User: The target is the GyrI-like small molecule binding domain-containing protein from an Actinomycetota bacterium, and the binder is a nanobody, each numbered sequentially along the chain shown.

Target sequence: MVIPAGNYLEVTHEGPISNLAPSYGEAYGVVFPQSGADLRGGPHLELYDAMLNPNADDYKMGILIPVK

Starting nanobody: QVQLVESGGGSVQAGGSLRLSCAASGTVDLNHGAGWFRQAPGKEREGVAALSADGGIKYYADSVKGRFTVSLDNAKNTVYLQMNSLKPEDTALYYCAASDSFTPLWKDPDGVKYWGQGTQVTVSA

Predicted complex (target, then binder):
């Protein structure tokens, strides 16, 4: 399992996957702009545990923004 | 005989949603790498979203992050692309792609082992 090389800003999504939209709003609308970082080329990633139930209220996954 | 069968394409107004499905048959195991590419008229085929082999990472193009979700149903050997908040610039022919080598499929279409026939998505303003 290979994460493409480079720096990432990670924002944790907590809750069922159906609530992912607010987490993306925070990641790209608040955390990233406030970080002062610049976007890097490459894919935007989600890191998740395939063994966990994505519909559970205690589900967690990472939102990774590629930065310079 | 290996076949990828796509469904779910169509026409929708901007802001709408569509869900694409791609069922694999034969000896193709989508856990070895699966993803979606698209090609708009006059443009090169580009990676849209992909799953890592055996799970753990989803890859998204900059233009679709937060709007599209890729997922795999192992029991049905089917990969999905949920497309929300669609924009006219998402208009393209969408291709399912699969690997038998555990290679990530988000970047290089020349590395894809199996292609679907493509399903058209058209988003009107």
């Amino acid at each position: 399992m290979v994460i493409p090389a480079g720096n990432y800003l990670e924002v944790t999504h907590e809750g069922p996957i159906s609530n992912l939209a607010p987490s993306y709003g925070e990641a790209y609308g608040v955390v990233f702009p406030q970080s002062g970082a610049d976007l890097r080329g490459g894919p935007h990633l989600e890191l998740y545990d395939a063994m966990l139930n994505p519909n559970a209220d205690d589900y967690k996954m990472g939102i990774l923004i590629p930065v310079k | 005989q290996v076949q990828l069968v796509e469904s779910g394409g169509g026409s929708v107004q901007a802001g709408g949603s569509l869900r694409l499905s791609c069922a694999a048959s034969g000896t193709v195991d989508l856990n070895h790498g699966a993803g979606w590419f698209r090609q708009a008229p006059g443009k090169e085929r580009e990676g849209v979203a992909a799953l890592s082999a055996d799970g753990g990472i989803k890859y998204y193009a900059d233009s679709v992050k937060g709007r599209f979700t890729v997922s795999l149903d192992n029991a049905k050997n089917t990969v999905y692309l949920q497309m929300n908040s669609l924009k006219p610039e998402d208009t393209a022919l969408y291709y399912c792609a699969a690997s038998d080598s555990f290679t990530p499929l988000w970047k290089d279409p020349d590395g894809v082992k199996y292609w679907g026939q493509g399903t058209q998505v058209t988003v009107s303003a």

Everything discussed here, structures and outcomes alike, is computed; nothing has been measured in an assay. Step 1 makes two swaps in CDR2, A53P + Y59L. How does the pair fare?

Model: It is predicted to bind much more weakly, so the starting design remains the best design so far. There, Y59's side chain hydrogen-bonds to the backbone of the target's V2 and lies against P4, P43 and L45, while A53 only grazes M1. The new pair has no reliable modelled pose. Leucine cannot make a side-chain hydrogen bond, which may be part of the problem, but P53 came along too, so neither swap can be blamed alone.

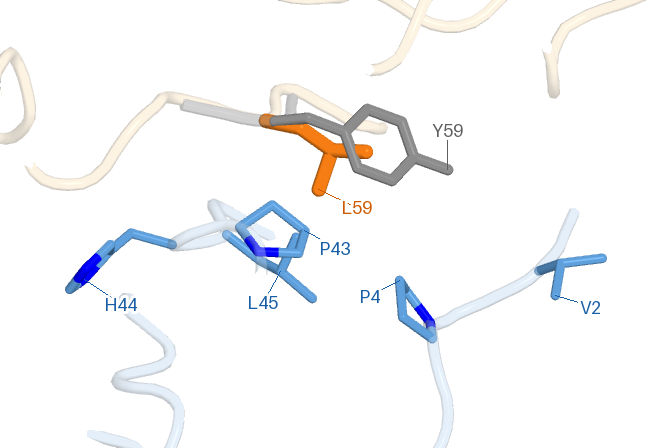
Y59L laid onto the earlier design's pose, with the old side chain gray, the new one orange and the target's V2, P4, P43, H44 and L45 blue. The close-ups each come from a single predicted structure, whose polar contacts are dashed; only those that persist from model to model count as bonds in the text.

User: Step 2 returns to the starting design and makes one CDR2 swap, G56Y. What does a large aromatic do there?

Model: The calculation disfavors it strongly, and G56 stays. That glycine pairs backbone to backbone with the target's Y48, and with tyrosine in its place the model no longer settles on a trustworthy pose. A likely reason is size: glycine has no side chain, and a bulky ring may not fit where the two backbones run so close.

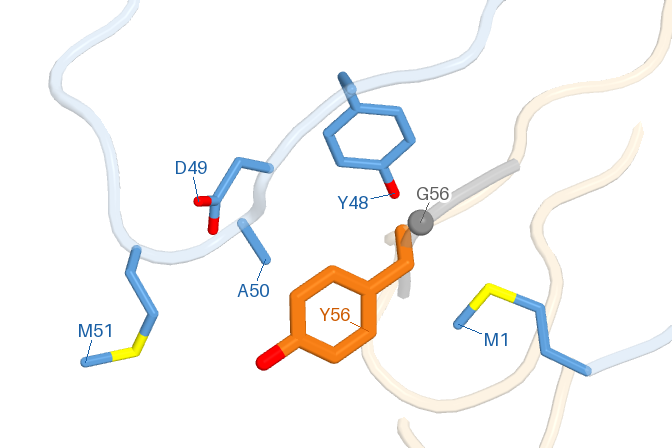
G56Y laid onto the earlier design's pose, with the target's M1, Y48, D49, A50 and M51.

User: Step 3 joins K58R in CDR2 to W106F in CDR3. Is the double swap any different?

Model: It is predicted to bind more tightly, and both swaps carry forward in the new best design so far. K58 already paired with the backbone of the target's E46 and lay against Y48. R58 keeps both contacts and adds a modelled salt bridge to E46, a natural match of positive with negative charge. F106 still rests on P43 but gives up W106's contact with G42. The gain belongs to the pair, since neither swap was tried alone.

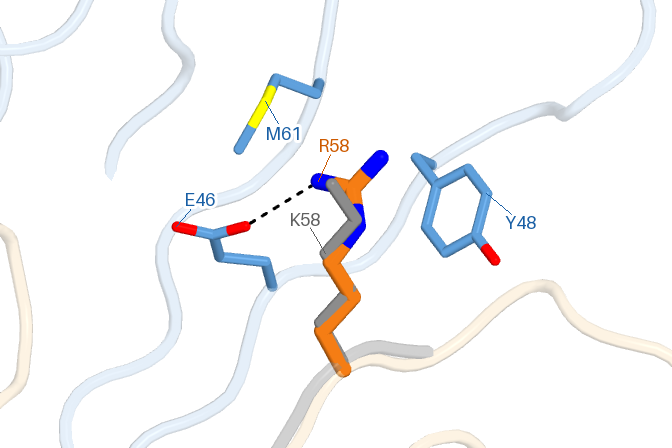
K58R, with the target's E46, Y48 and M61.

User: Step 4 puts two acidic residues into CDR2 of that design: S52D + G55E. What happens?

Model: A predicted loss, so S52 and G55 are kept. S52 had no steady contact, and G55 only skimmed the target's M1 and Y48. D52 lightly meets V2 and Y48, and E55 settles against V2, but the binder's D62 loses its packing against H44. The new carboxylates find no positively charged partner in the model, which may be why the extra contact doesn't pay.

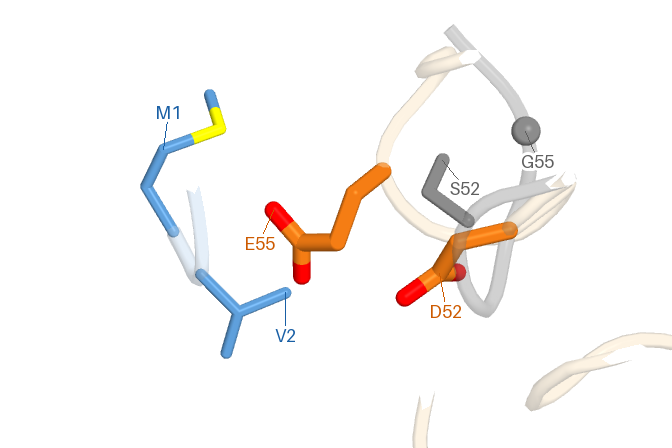
S52D and G55E, with the old binder laid onto the new pose and the target's M1 and V2.

User: Step 5 is a subtle CDR2 swap on the best design so far, I57L. Does it matter which of these two side chains sits there?

Model: In the predictions, yes: I57L is computed to be unfavorable, and I57 stays. Isoleucine touches the target's M1, V2, I3, L45 and L47; leucine keeps M1, I3 and L47 but loses V2 and L45. The two are equally greasy and equal in size, so the difference probably lies in shape, as isoleucine branches nearer the backbone.

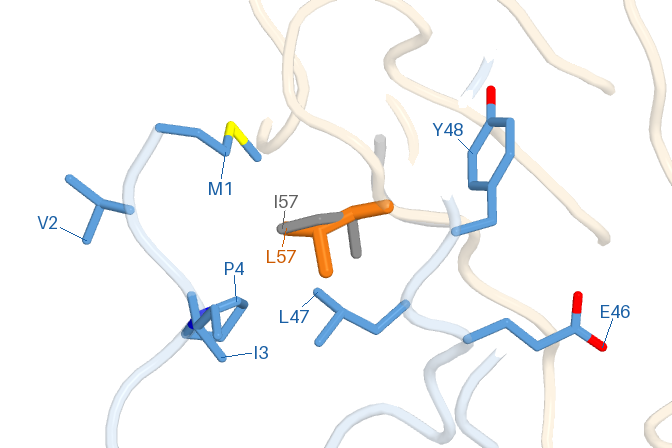
I57L, with the target's M1, V2, I3, P4, E46, L47 and Y48.

User: Step 6 trims the same position and changes CDR3 as well, with I57V + T103I. How does that come out?

Model: With a large predicted loss, so neither swap is kept. I57 filled a greasy patch on the target, while T103 had no steady contact. No dependable pose emerges for the new pair, so the contacts can't say which swap does the harm. Valine is smaller than isoleucine and may fill the patch less well, but that is only a guess while T103I is also present.

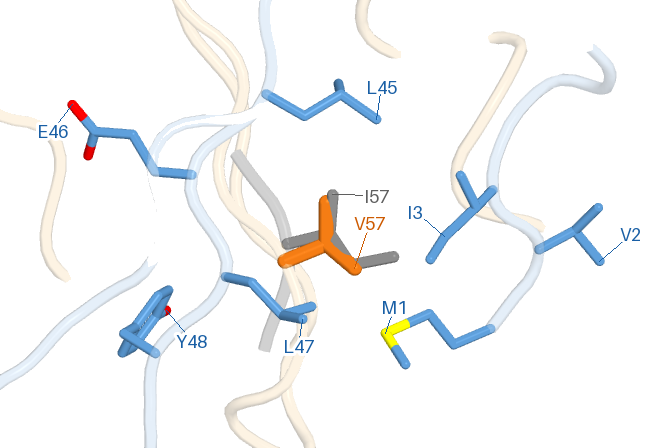
I57V, with the target's M1, V2, I3, L45, E46, L47 and Y48.

User: Step 7 tests S52D in CDR2 by itself. Is the aspartate any better without its earlier companion?

Model: No, it is predicted to bind far more weakly, and S52 remains. The contacts hardly change: S52 had no steady partner, and D52 merely grazes the target's Y48. They therefore don't explain so large a drop. The added negative charge is the obvious suspect, with nothing in the model to balance it.

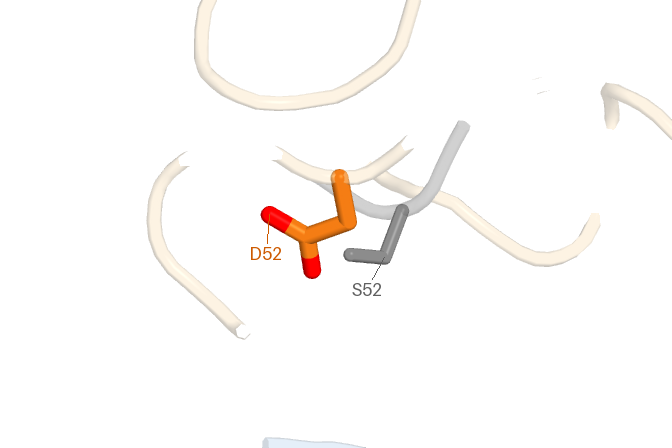
S52D, with no target residue close enough to be drawn.

User: Step 8 makes Y59F in CDR2, which removes just one hydroxyl. How much does that count?

Model: A great deal, by the calculation: the swap is strongly disfavored, and Y59 is retained. The tyrosine's side chain hydrogen-bonds to the backbone of the target's V2 and its ring lies against P4, P43 and L45. Phenylalanine keeps the ring but cannot make that bond, and its modelled pose is unreliable. As this swap stands alone, the hydroxyl itself appears to matter.

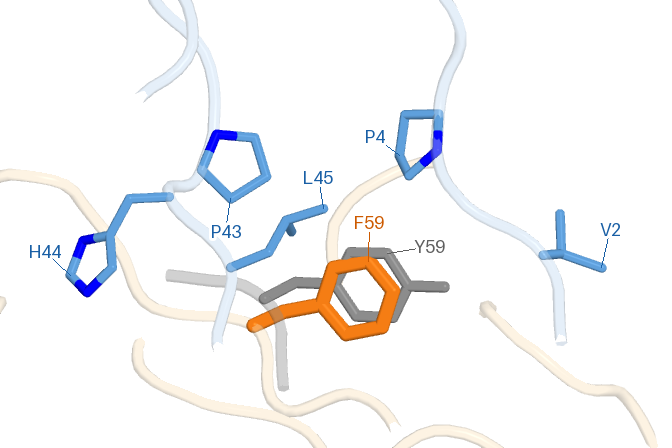
Y59F, with the target's V2, P4, P43, H44 and L45.

User: Step 9 is a triple on the best design so far: R58L + Y59F in CDR2 and P104L in CDR3. Where does it land?

Model: Much lower in predicted affinity, so all three original residues stay. Before the swaps, R58 bridged to the target's E46, Y59 bonded to V2's backbone and P104 touched V2. Afterwards no pose can be trusted. Leucine has no charge to offer E46, and Y59F was already costly alone, so the result is no surprise, though P104L's share is unknown.

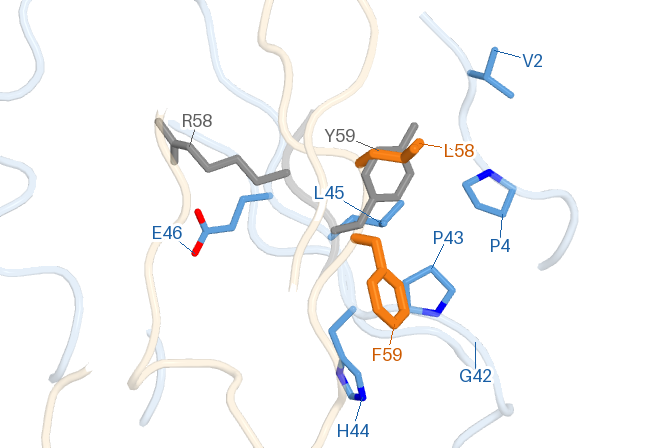
R58L and Y59F laid onto the earlier design's pose, with the target's V2, P4, G42, P43, H44, L45 and E46.

User: Step 10 pairs two CDR2 swaps, G55E + I57V. What do the predictions say?

Model: They give a loss, though not a drastic one, and G55 and I57 stay for now. E55 gains ground: its backbone hydrogen-bonds to M1 of the target, and it lies against M1 and V2. V57 keeps I3, L45 and L47 but lets go of M1 and V2, and the binder's D62 loses both its hydrogen bond and its packing with H44. Those losses may outweigh what E55 adds.

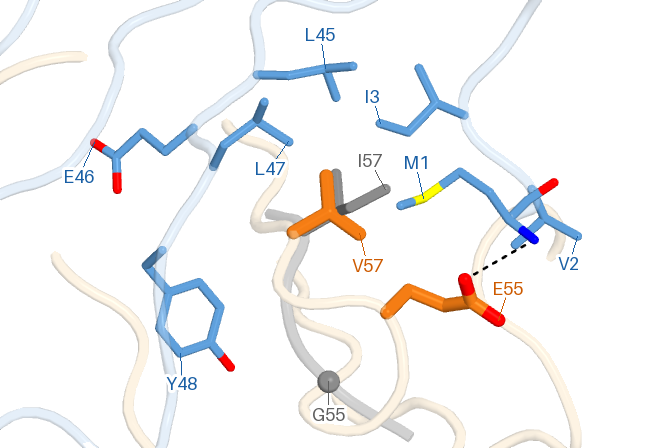
G55E and I57V, with the target's M1, V2, I3, L45, E46, L47 and Y48.

User: Step 11 repeats G55E + I57V and adds F102W in CDR3. Does the third swap change the picture?

Model: It does: the trio is computed to be favorable and becomes the best design so far, now carrying E55, V57 and W102. F102 had no steady contact, whereas W102 lies against the target's V2, where E55 and V57 also sit. Since the same pair without F102W was a loss, the tryptophan accounts for the turnaround in this setting. Its larger aromatic surface probably helps cover V2.

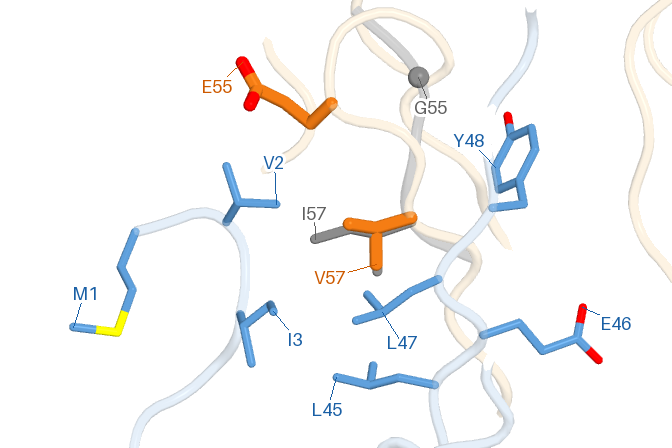
G55E and I57V, with the target's M1, V2, I3, L45, E46, L47 and Y48.

User: Step 12 changes the new CDR2 glutamate to a greasy residue, E55M. V2 is greasy too, so how does methionine do?

Model: It is predicted to bind much more weakly, and E55 stays. M55 still touches V2, W102 picks up L45 and F106 picks up P4. What disappears is the hydrogen bond from Y59's side chain to V2's backbone. That loss may explain the drop, which suggests that extra greasy contact can't replace a well-placed polar one.

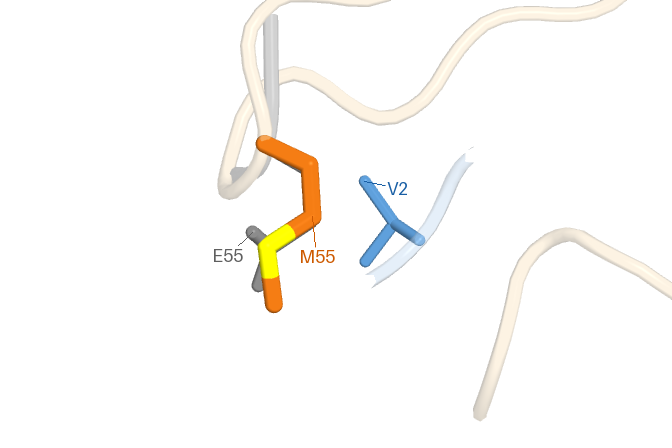
E55M, with the target's V2.

User: Step 13 is another triple: V57L + R58Q in CDR2 and F106L in CDR3. What is the verdict?

Model: A large predicted loss, so V57, R58 and F106 are kept. V57 rests on the target's V2 and L47, R58 holds E46 by charge and backbone, and F106 covers P43. The triple has no pose worth trusting. Glutamine is neutral and can't form a salt bridge with E46, a plausible contributor, but the three effects can't be separated.

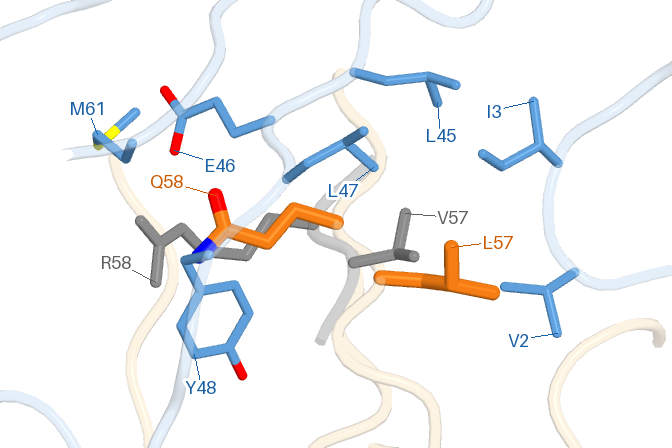
V57L and R58Q laid onto the earlier design's pose, with the target's V2, I3, L45, E46, L47, Y48 and M61.

User: Step 14 makes two small changes in CDR2, L51V + G56S. Are they small enough to be tolerated?

Model: Not by the calculation, which strongly disfavors them; L51 and G56 remain. L51 only brushes the target's Y48, while G56 pairs with Y48's backbone. The modelled pose becomes unreliable. Even serine's small side chain may be too much at 56, but L51V could also contribute.

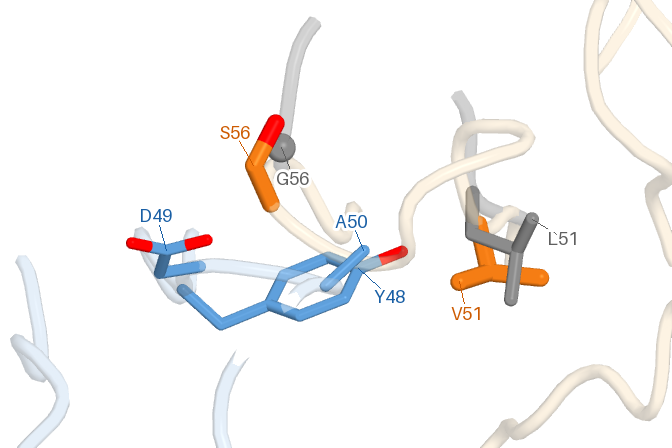
L51V and G56S laid onto the earlier design's pose, with the target's Y48, D49 and A50.

User: Step 15 tries G56L + Y59F, both in CDR2. How does this pair do?

Model: It brings another large predicted loss, and the best design so far is unchanged. G56 had its backbone pairing with the target's Y48, and Y59 its side-chain bond to V2's backbone; with both replaced, no credible pose remains. Phenylalanine again lacks the hydroxyl, and leucine adds bulk where glycine had none. Either could be responsible.

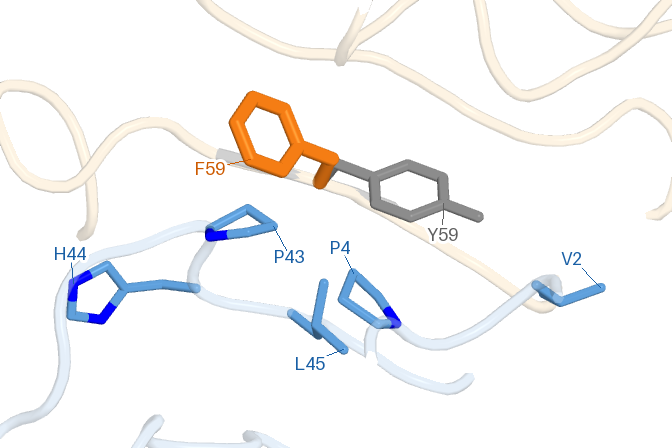
Y59F laid onto the earlier design's pose, with the target's V2, P4, P43, H44 and L45.

User: Step 16 isolates position 58 in CDR2 with R58Y. Can an aromatic stand in for the arginine?

Model: The predictions say no, by a wide margin, and R58 stays. Arginine forms the salt bridge with the target's E46 and also lies against Y48. Tyrosine might have suited Y48, but it carries no positive charge for E46, and the model finds no convincing pose. With only one swap made, the loss can be assigned to this position.

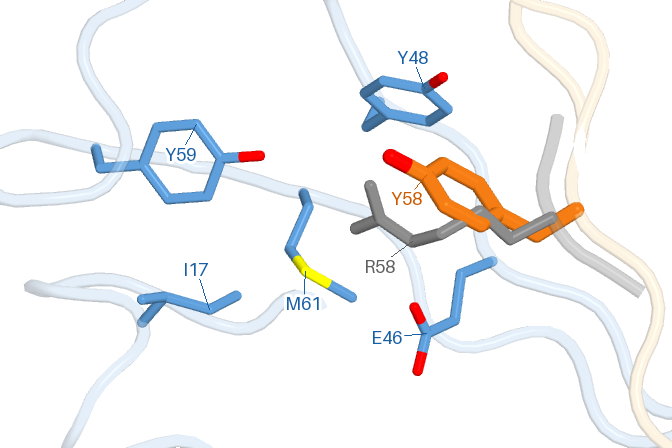
R58Y laid onto the earlier design's pose, with the target's I17, E46, Y48, Y59 and M61.

User: Step 17 makes Y59L alone in CDR2. How does leucine fare without other changes?

Model: It is predicted to bind more weakly, so Y59 holds its place. L59 still covers the target's P43 and L45 and even adds P4, but the side-chain bond to V2's backbone is gone. E55 and V57 also come away from V2, and D62 loses its bond to H44, outweighing small gains by Y60 on H44 and W102 on I3. Greasy contact alone seems insufficient here.

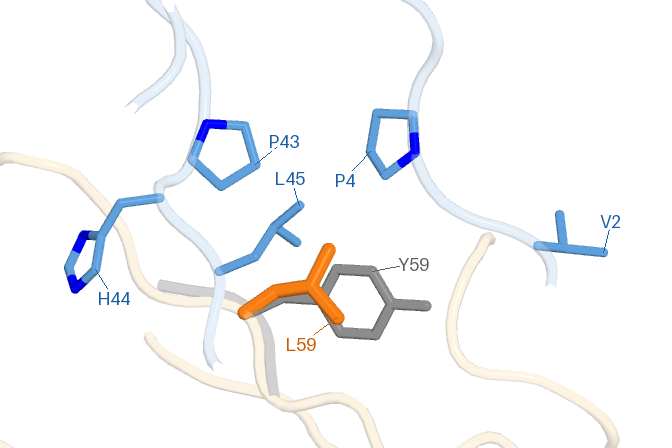
Y59L, with the target's V2, P4, P43, H44 and L45.

User: Step 18 goes back to position 52 in CDR2 with S52N. What does an amide do there?

Model: It earns a predicted gain, and N52 joins the best design so far. The contacts don't really explain why: N52 only skims the target's V2 and Y48, and D62 loses its packing against H44. Asparagine is close to aspartate in size but neutral, so the contrast with S52D fits a penalty on negative charge, although the two were tried in different backgrounds.

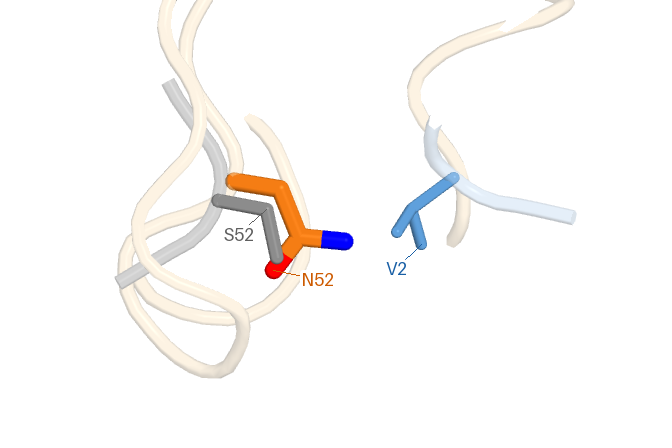
S52N, with the target's V2.

User: Step 19 combines R58K in CDR2 with F106Y in CDR3. Does lysine's positive charge suffice?

Model: The pair is predicted to bind far more weakly, so R58 and F106 stay. K58 keeps its backbone pairing with the target's E46 and its contact with Y48, but the modelled salt bridge is lost. Y106 adds P4 to P43, yet Y59 loses its bond to V2's backbone, and W102 loses P4 and its side-chain bond to M1's backbone. Losing three polar contacts is a reasonable explanation, but the swaps can't be judged separately.

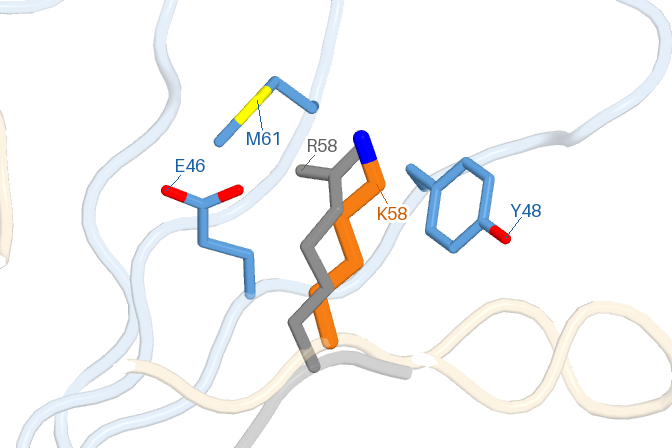
R58K, with the target's E46, Y48 and M61.

User: Which design ends up best, and what does this target want from a binder?

Model: The best is the design from step 18, predicted to bind far more tightly than the start. It carries S52N, G55E, I57V, K58R, F102W and W106F.

Final nanobody: QVQLVESGGGSVQAGGSLRLSCAASGTVDLNHGAGWFRQAPGKEREGVAALNADEGVRYYADSVKGRFTVSLDNAKNTVYLQMNSLKPEDTALYYCAASDSWTPLFKDPDGVKYWGQGTQVTVSA

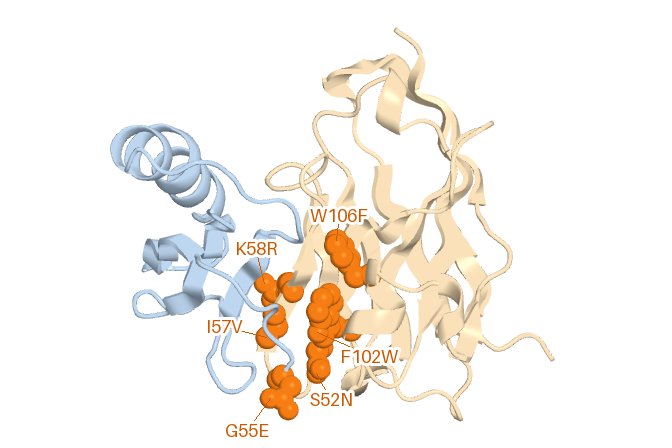
The whole final complex, with the target pale blue, the binder pale orange and the side chains that differ from the start as orange spheres.

The predictions favor a CDR2 that runs along the target's H44 to Y48 strand, with CDR3 covering V2, P4 and P43. Position 59 needs a tyrosine, both ring and hydroxyl: phenylalanine and leucine each lose when tried alone. Position 58 favors arginine, to pair with E46; tyrosine fails alone, while lysine, leucine and glutamine fail only in company. Position 56 should stay glycine: tyrosine fails alone, and serine and leucine fail alongside other swaps.

Position 57 wants a greasy side chain branched next to the backbone. Isoleucine beats leucine directly, while valine succeeds only together with E55 and W102. Tryptophan at 102 is what turns that combination into a gain, and with it in place, glutamate at 55 is clearly preferred to methionine. Position 52 favors neutral asparagine, and aspartate is best avoided. Phenylalanine at 106 suits P43, though its own share of the gain was never isolated. Framework residues Y60, D62 and K65 also touch H44 in the final model, but no swap tests them.

The broad lesson is to keep the polar contacts with V2's backbone and E46 while covering the greasy surface around them. In these predictions, added greasy contact does not make up for losing those bonds.